# Substitutions in a nanobody against a bacterial DNA repair methyltransferase

The target is a bacterial methylated-DNA--protein-cysteine methyltransferase, an enzyme that repairs alkylated DNA.

Target sequence: MFWEKNIRDCNFQESDLIKAAYEQLQQYFEGRRKIFDLPLTPQGTEFQLKVWKALQQIPYGTTCSYKDIAEKVGNIKACRAIGMANNRNPIPIFIPCHRVIGADGKLVGYGGGLHIKKRLLEIENVKLKVK

Starting nanobody: EVQLAESGGGLVEPGGSLRLSCAASGRNFVIIASGWGRQAPGKQRELVATIFMSGMIDYVDSVKGRFTISRDNAKNTVYLQMNSLKPEDTAVYYCNALIISGSLYMYTSWGQGTQVTVSS

Computed backbone of the complex, before any changes:
């Protein structure tokens, strides 16, 4: 966790941000929101940032493969590295790593990441053919 | 960071009941989902019950009809009412939560665990 610094001013900004995130997440989980409107500033390597930007382009209710993401970042042979970057996404849901199919189902290391990923895809009405 | 504190475990006879509690404390956070997992000796941890922000609830099949998850948002507390307990329910039960911090970074938090033992 990288954000507990500069508490004085960050607390005011973080409180407003978390309030907006709460409202938008509630709407999303209730099926009433498809697009988040929040300032996202994840920190990572140049490669990670490229991958996370590519993830953000996956539309609500659709999925793509790691190969699709590799093509978007201009490195078709990078599927393992893309899988690792996807797995290190610090802002899941808002950066929709759950929309990439073929992952082992881990989401933020939650013990049963497939369970959460399946629920998110169900909220978005994604039809999975074979499990 | 957000701290999770479980309570309510113990030794109970088959057919008995226990109620587990898990209180979350901290500042500037949102809980997206919370619930309970368990780990029996020699087995992998499994999710037991999850309650989402919307109020949607998931249970693993083996506890449906016997366990009930609930929450008190004012106290930031989630509960697991366990009825009709069986020896196969014996495990360490862990509270968990999927949390968003004030910078929108997301992480999973787990409690220390509470032992539930069902034996005659």
């Amino acid at each position: 966790m990288f954000w507990e610094k500069n508490i004085r001013d960050c607390n005011f900004q973080e409180s407003d941000l978390i309030k907006a995130a709460y409202e938008q997440l509630q709407q999303y989980f209730e099926g009433r929101r498809k697009i988040f409107d929040l300032p996202l500033t994840p920190q990572g390597t140049e490669f990670q940032l490229k991958v996370w930007k590519a993830l953000q382009q996956i539309p609500y209710g659709t999925t793509c493969s790691y190969k699709d993401i590799a093509e978007k970042v201009g490195n078709i042979k990078a599927c393992r590295a893309i899988g690792m970057a996807n797995n290190r996404n610090p802002i899941p849901i808002f950066i929709p790593c759950h929309r990439v199919i073929g992952a082992d189902g881990k989401l933020v290391g939650y013990g049963g990441g497939l369970h959460i990923k399946k629920r998110l895809l169900e909220i978005e009405n994604v039809k999975l053919k074979v499990k | 960071e957000v701290q999770l504190a479980e309570s309510g475990g113990g030794l109970v006879e088959p057919g008995g009941s226990l109620r587990l509690s898990c209180a979350a404390s901290g500042r500037n956070f949102v809980i997206i989902a919370s619930g309970w997992g368990r780990q029996a000796p020699g087995k992998q941890r499994e999710l037991v019950a999850t309650i989402f922000m919307s109020g949607m609830i998931d249970y693993v099949d083996s506890v449906k009809g016997r366990f009930t998850i609930s929450r008190d948002n004012a106290k930031n507390t989630v509960y697991l009412q366990m009825n009709s307990l069986k020896p196969e329910d014996t495990a360490v039960y862990y509270c968990n939560a999927l949390i968003i911090s004030g910078s929108l970074y997301m992480y999973t938090s787990w409690g220390q665990g509470t032992q539930v033992t069902v034996s005659s």

The target site combines a helical face (Leu17, Ile18, Tyr22, Leu25, Phe29), a second helix (His115, Ile116, Arg119), and loops spanning Leu38 to Gln43 and Pro90 to Phe94. Numbering is sequential along each chain, rather than following an antibody scheme.

All structures and outcomes here are computed, and none has been confirmed by experiment. Each trial modifies the current lead, initially the starting nanobody, and is compared with it.

## Trial 1: L104Y

Leu104 in the binder's CDR3 rests against the target's Leu17, Leu38 and Phe94. With tyrosine there, the design is expected to be a much weaker binder, and the substitution is dropped. No reliable binding pose emerges. A rigid ring with a polar tip may fit poorly among these hydrophobic residues.

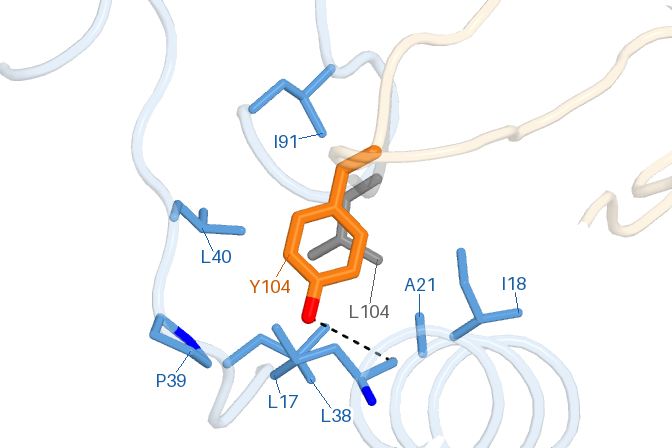
L104Y near target Leu17, Leu38 and Ile91, with the old side chain gray, the new one orange and target residues blue. These views use one predicted model apiece and draw its polar contacts as dashes; only those that persist from model to model count as bonds in the text.

## Trial 2: S103P

Ser103 in CDR3 has no consistent contact with the target. Proline leaves expected binding about the same and is not kept. It only grazes the target's Glu14, Leu17, Thr41 and Ile91, probably burying too little surface to matter.

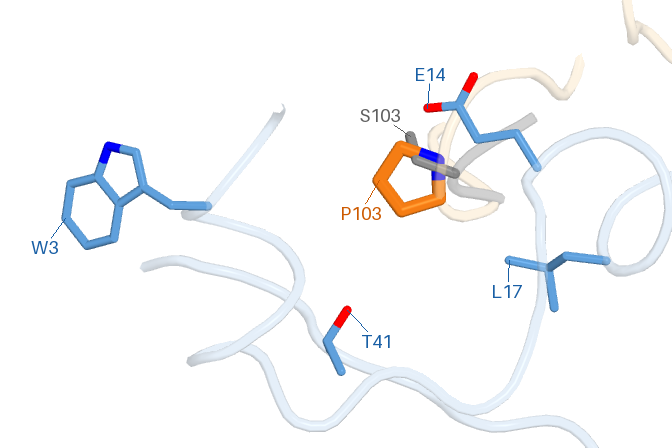
S103P with target Trp3, Glu14, Leu17 and Thr41.

## Trial 3: V30Y

Val30 in CDR1 lies against the target's Tyr22. The tyrosine variant is expected to be a stronger binder and becomes the current lead. Tyr30 reaches target Ile18 as well as Tyr22, and binder Met106 gains contact with target Leu25. The added packing may help in this setting, though it does not show that a ring is required.

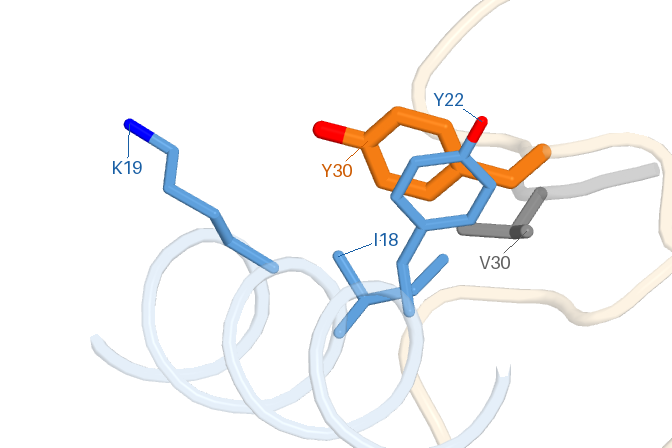
V30Y with target Ile18, Lys19 and Tyr22.

## Trial 4: S54D

Ser54 in CDR2 sits against the target's Phe29. Aspartate is expected to give a stronger binder, so S54D joins the current lead. Asp54 keeps that contact and forms a salt bridge with target Arg119, while binder Asp58 loses its own bridge to that arginine. The new pairing may be better placed, but an exchange of bridges does not clearly explain the gain.

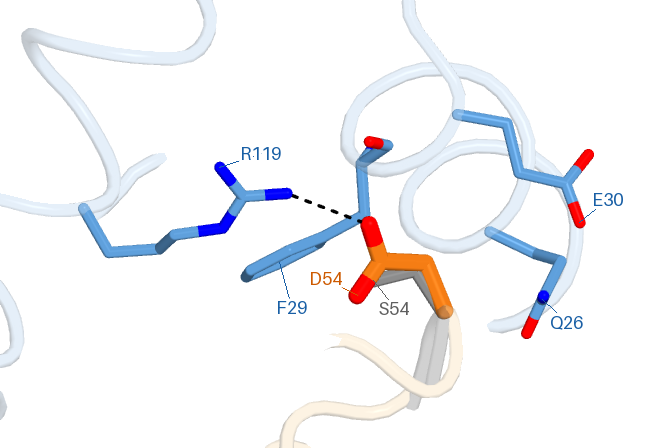
S54D with target Gln26, Phe29, Glu30 and Arg119.

## Trial 5: I31V, F52L and S101I

Binder Ile31 (CDR1) and Ser101 (CDR3) only brush the target's Tyr22 and Ile18, respectively, while Phe52 (CDR2) contacts its Phe29, Ile116 and Arg119. The triple variant is expected to bind about as well and is set aside. Val31 and Ile101 remain peripheral. The smaller Leu52 loses Phe29, and framework Leu47 loses target His115. These losses appear tolerable, although opposing effects could cancel.

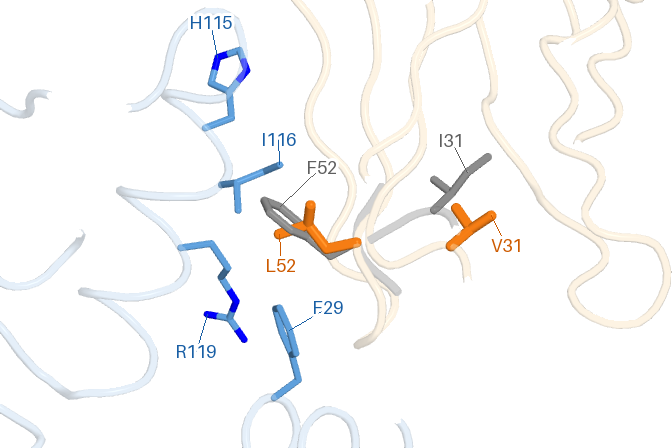
F52L and I31V, with target Phe29, His115, Ile116 and Arg119.

## Trial 6: M53I

Met53 in CDR2 touches the target's Tyr22, Leu25, Gln26 and Phe29, and its backbone hydrogen-bonds to Gln26. No change in binding is expected with isoleucine, so methionine stays. Ile53 retains all four packing partners but lacks the hydrogen bond, suggesting that hydrophobic coverage matters more here.

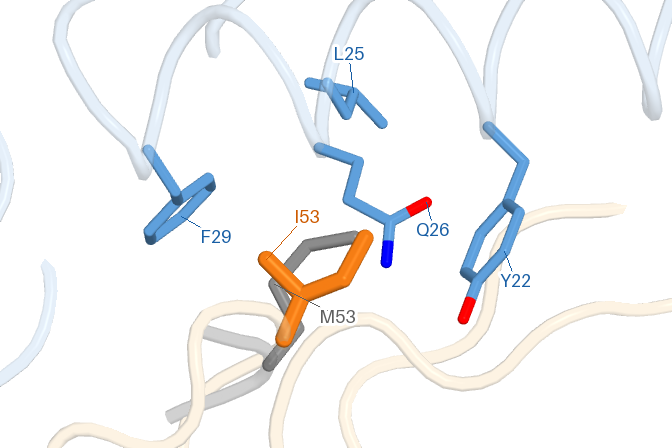
M53I with target Tyr22, Leu25, Gln26 and Phe29.

## Trial 7: L98W

Leu98 in CDR3 just reaches the target's Ile116. The tryptophan variant is expected to be an equally good binder and is not adopted. Its large ring settles against target Pro92, Ile93 and Ile116, so there seems to be room here, but filling it brings no evident benefit.

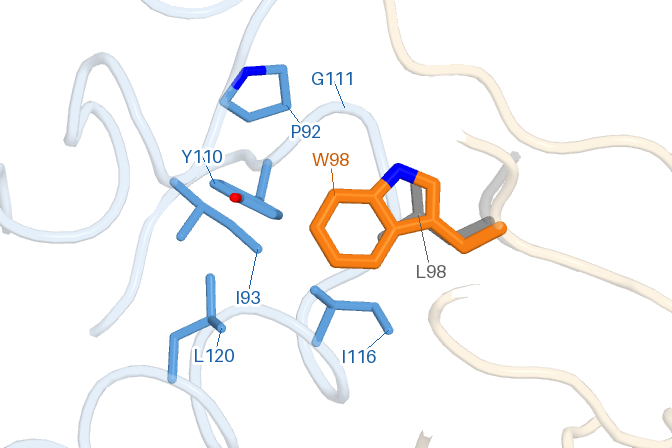
L98W with target Pro92, Ile93 and Ile116.

## Trial 8: M53I, L98F and Y105N

Binder Met53 covers the target's Tyr22, Leu25, Gln26 and Phe29, and Leu98 skims its Ile116. Tyr105 in CDR3 lies on target Pro90 and Ile91 and hydrogen-bonds to the Gln43 backbone. Expected binding holds level, and the current lead stands.

Ile53 again keeps its packing without the hydrogen bond, and Phe98 meets target Pro92, Gly112 and Ile116. Asn105 merely grazes Pro90, while binder Met106 loses target Leu25 and Ile93. Gains at position 98 might offset the losses, but the effects cannot be separated.

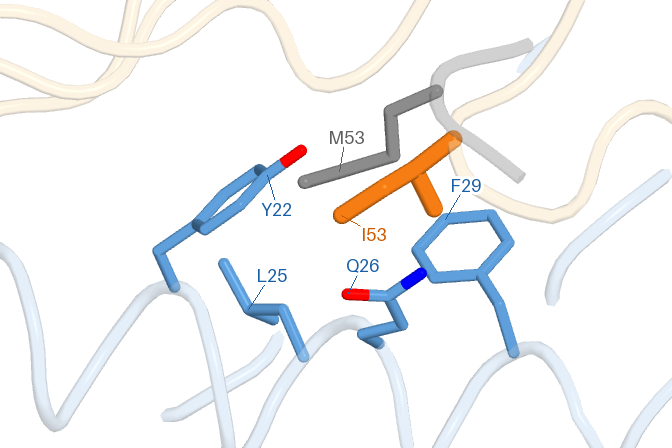
M53I with target Tyr22, Leu25, Gln26 and Phe29.

## Trial 9: M56F, S101I and G102P

Met56 in CDR2 leans on the target's Arg119, while Ser101 and Gly102 in CDR3 scarcely reach its Ile18. Together the substitutions are expected to make a stronger binder, and all three enter the current lead.

Phe56 stays on Arg119, Ile101 remains marginal, and Pro102 now presses against target Glu14 and Ile18. Proline may stiffen the loop, and an aromatic ring can pair favorably with arginine, but no single substitution can be credited.

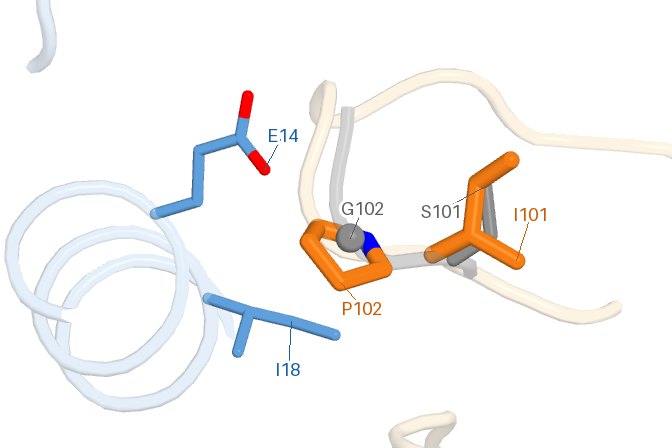
G102P and S101I with target Glu14 and Ile18.

## Trial 10: I32F

Ile32 in CDR1 contacts the target's Leu25 and Phe29. A weaker binder is expected with phenylalanine, so isoleucine stays. Phe32 keeps both partners and adds target Ile93, and binder Leu98 gains target Ile116. However, binder Met106 loses Ile93 and Tyr30 loses target Lys19. The ring may crowd its neighbors.

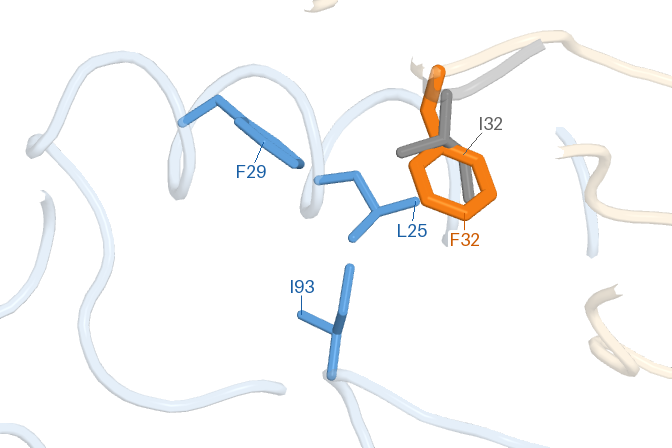
I32F with target Leu25, Phe29 and Ile93.

## Trial 11: Y30K, F52Y and I101T

Binder Tyr30 covers the target's Ile18, Lys19 and Tyr22, Phe52 meets its Phe29, Ile116 and Arg119, and Ile101 brushes its Ile18. This variant is expected to be neither stronger nor weaker and is not carried forward.

Lys30 keeps Ile18 and Tyr22, plausibly through its hydrocarbon stem. Tyr52 loses Ile116, and Thr101 stays peripheral. The binder's Asp54 salt bridge and Met106 contact with target Leu25 both disappear, so neither seems indispensable.

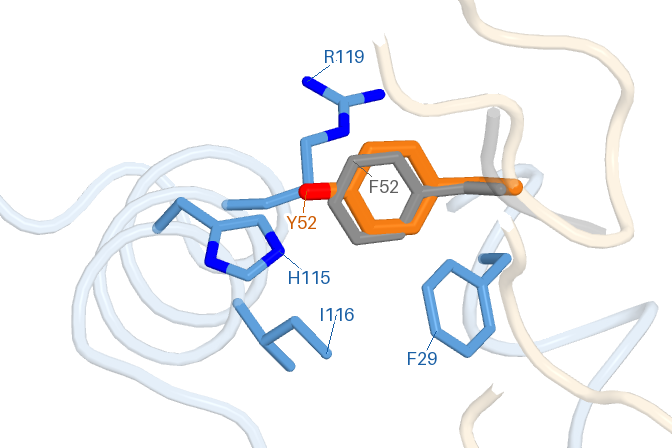
F52Y with target Phe29, His115, Ile116 and Arg119.

## Trial 12: Y30G

Glycine removes the binder's Tyr30 side chain, which lies across target Ile18, Lys19 and Tyr22. Expected binding is essentially unchanged, and tyrosine is retained. Gly30 hardly reaches Tyr22 and binder Met106 loses target Leu25, but the backbone of binder Ile31 gains a hydrogen bond to Tyr22. That bond may compensate, or the ring may matter less in the current lead than it did in trial 3.

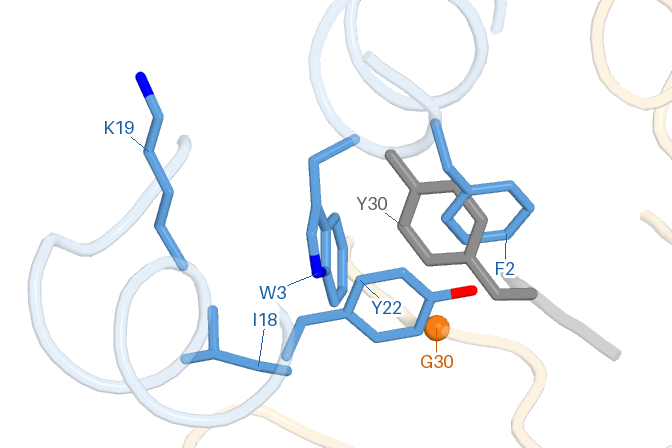
Y30G with target Ile18, Lys19 and Tyr22.

## Trial 13: Y30L, P102V and Y105W

Binder Tyr30 touches the target's Ile18, Lys19 and Tyr22, and Pro102 its Glu14 and Ile18. Tyr105 meets target Pro42, Pro90 and Ile91 and hydrogen-bonds to the Gln43 backbone. The combination is expected to be a weaker binder and is discarded.

Leu30 loses Lys19, Val102 keeps both partners, and Trp105 retains only Pro90. Lost loop rigidity or a poorly fitting tryptophan could be responsible. Missing contacts at position 105 are an incomplete explanation, since the Asn105 combination held level.

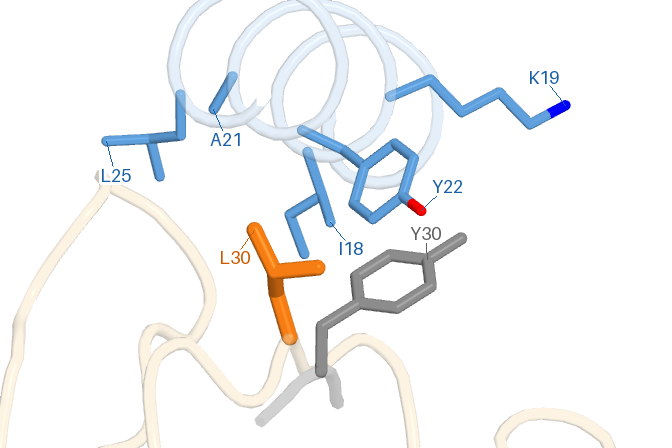
Y30L with target Ile18, Lys19 and Tyr22.

## Trial 14: L104Q

Binder Leu104 now nestles among the target's Leu17, Ala21, Leu38 and Phe94. Glutamine is expected to yield a weaker binder and is not kept. Gln104 only skims the surrounding residues and loses Phe94, while binder Tyr105 loses target Pro42. A polar amide probably suits this greasy pocket poorly.

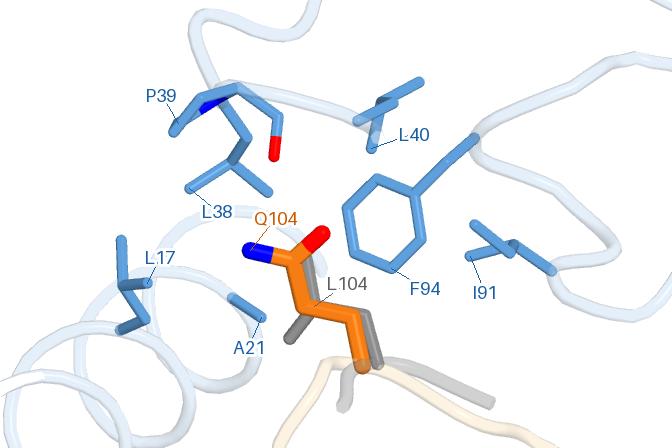
L104Q with target Leu17, Ala21, Leu38 and Phe94.

## Trial 15: Y30F

Phenylalanine removes the hydroxyl from binder Tyr30, which contacts target Ile18, Lys19 and Tyr22. A comparable binder is expected, and the current lead remains. Phe30 trades Lys19 for target Phe2 and Leu25. Binder Asn28 and Ile32 gain target Ile7 and Ile93, respectively, while Leu104 and Met106 lose target Ala21 and Leu25. The hydroxyl appears dispensable.

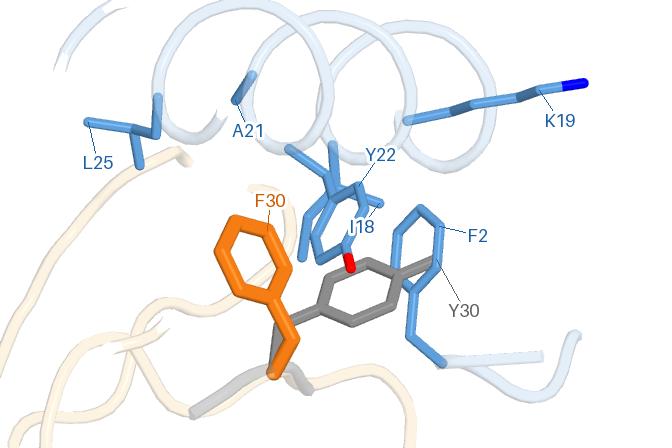
Y30F with target Phe2, Ile18, Tyr22 and Leu25.

## Trial 16: I32L

Binder Ile32, against target Leu25 and Phe29, becomes its isomer leucine. The design is expected to bind similarly, so isoleucine stays. Leu32 exchanges Phe29 for target Tyr22, and binder Met106 loses Leu25. Taken with I32F, this suggests that size matters more here than branching.

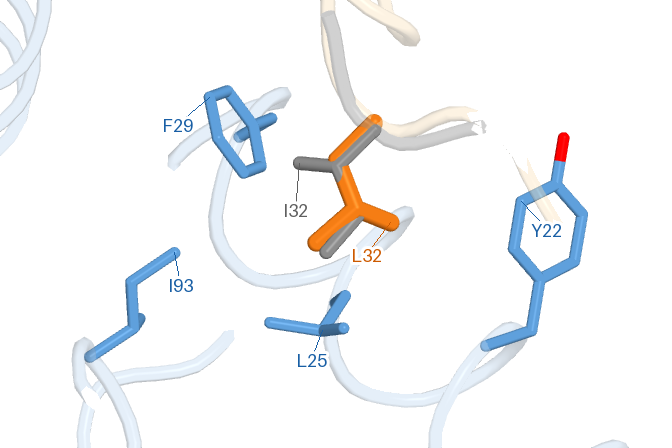
I32L with target Tyr22, Leu25, Phe29 and Ile93.

## Trial 17: L104R

Arginine replaces binder Leu104 among the target's Leu17, Ala21, Leu38 and Phe94. The result is expected to be a much weaker binder and is dropped. Arg104 keeps only Leu17 and hydrogen-bonds to target Thr41. Binder Tyr105 loses target Pro42 and Ile91, and Met106 loses target Leu25. The long, charged side chain probably cannot settle into the pocket and disturbs its CDR3 neighbors.

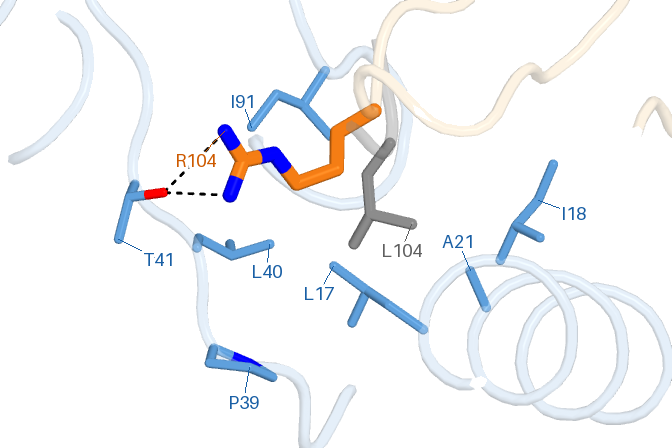
L104R with target Leu17, Ala21, Thr41 and Ile91.

## The final design and what the target wants

The best design comes from trial 9 and carries V30Y, S54D, M56F, S101I and G102P. It has a confidently modelled interface and is expected to be a much stronger binder than the start.

Final sequence: EVQLAESGGGLVEPGGSLRLSCAASGRNFYIIASGWGRQAPGKQRELVATIFMDGFIDYVDSVKGRFTISRDNAKNTVYLQMNSLKPEDTAVYYCNALIIIPSLYMYTSWGQGTQVTVSS

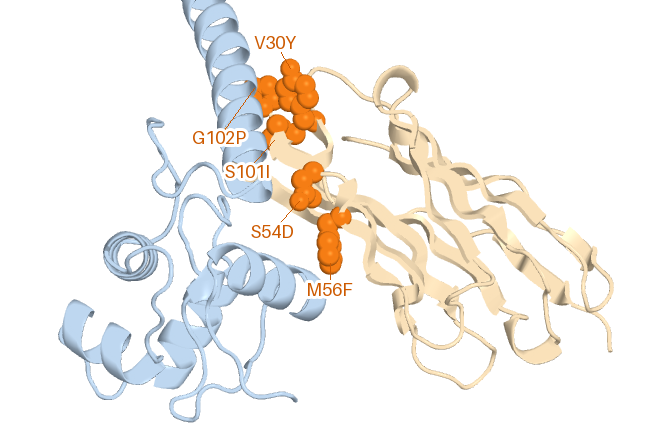
The final complex, with the target pale blue, the binder pale orange and side chains that differ from the start as orange spheres.

The predictions most clearly favor leucine at binder position 104, facing target Leu17, Ala21, Leu38 and Phe94. They also favor medium-sized aliphatic side chains at 32 and 53 over the target's Leu25 and Phe29. Near target Arg119, aspartate is preferred to serine at 54, and Phe56 and Pro102 are supported as a group with Ile101.

Binder Phe52, Tyr105 and Met106 complete the main modelled interface, though none was varied alone. Tyrosine outperforms valine at 30, but that position proves tolerant in the final design, and extra contact at 98 or 103 offers no expected gain. The predictions argue against phenylalanine at 32, against the Leu30, Val102 and Trp105 combination, and above all against bulky, polar or charged side chains at 104.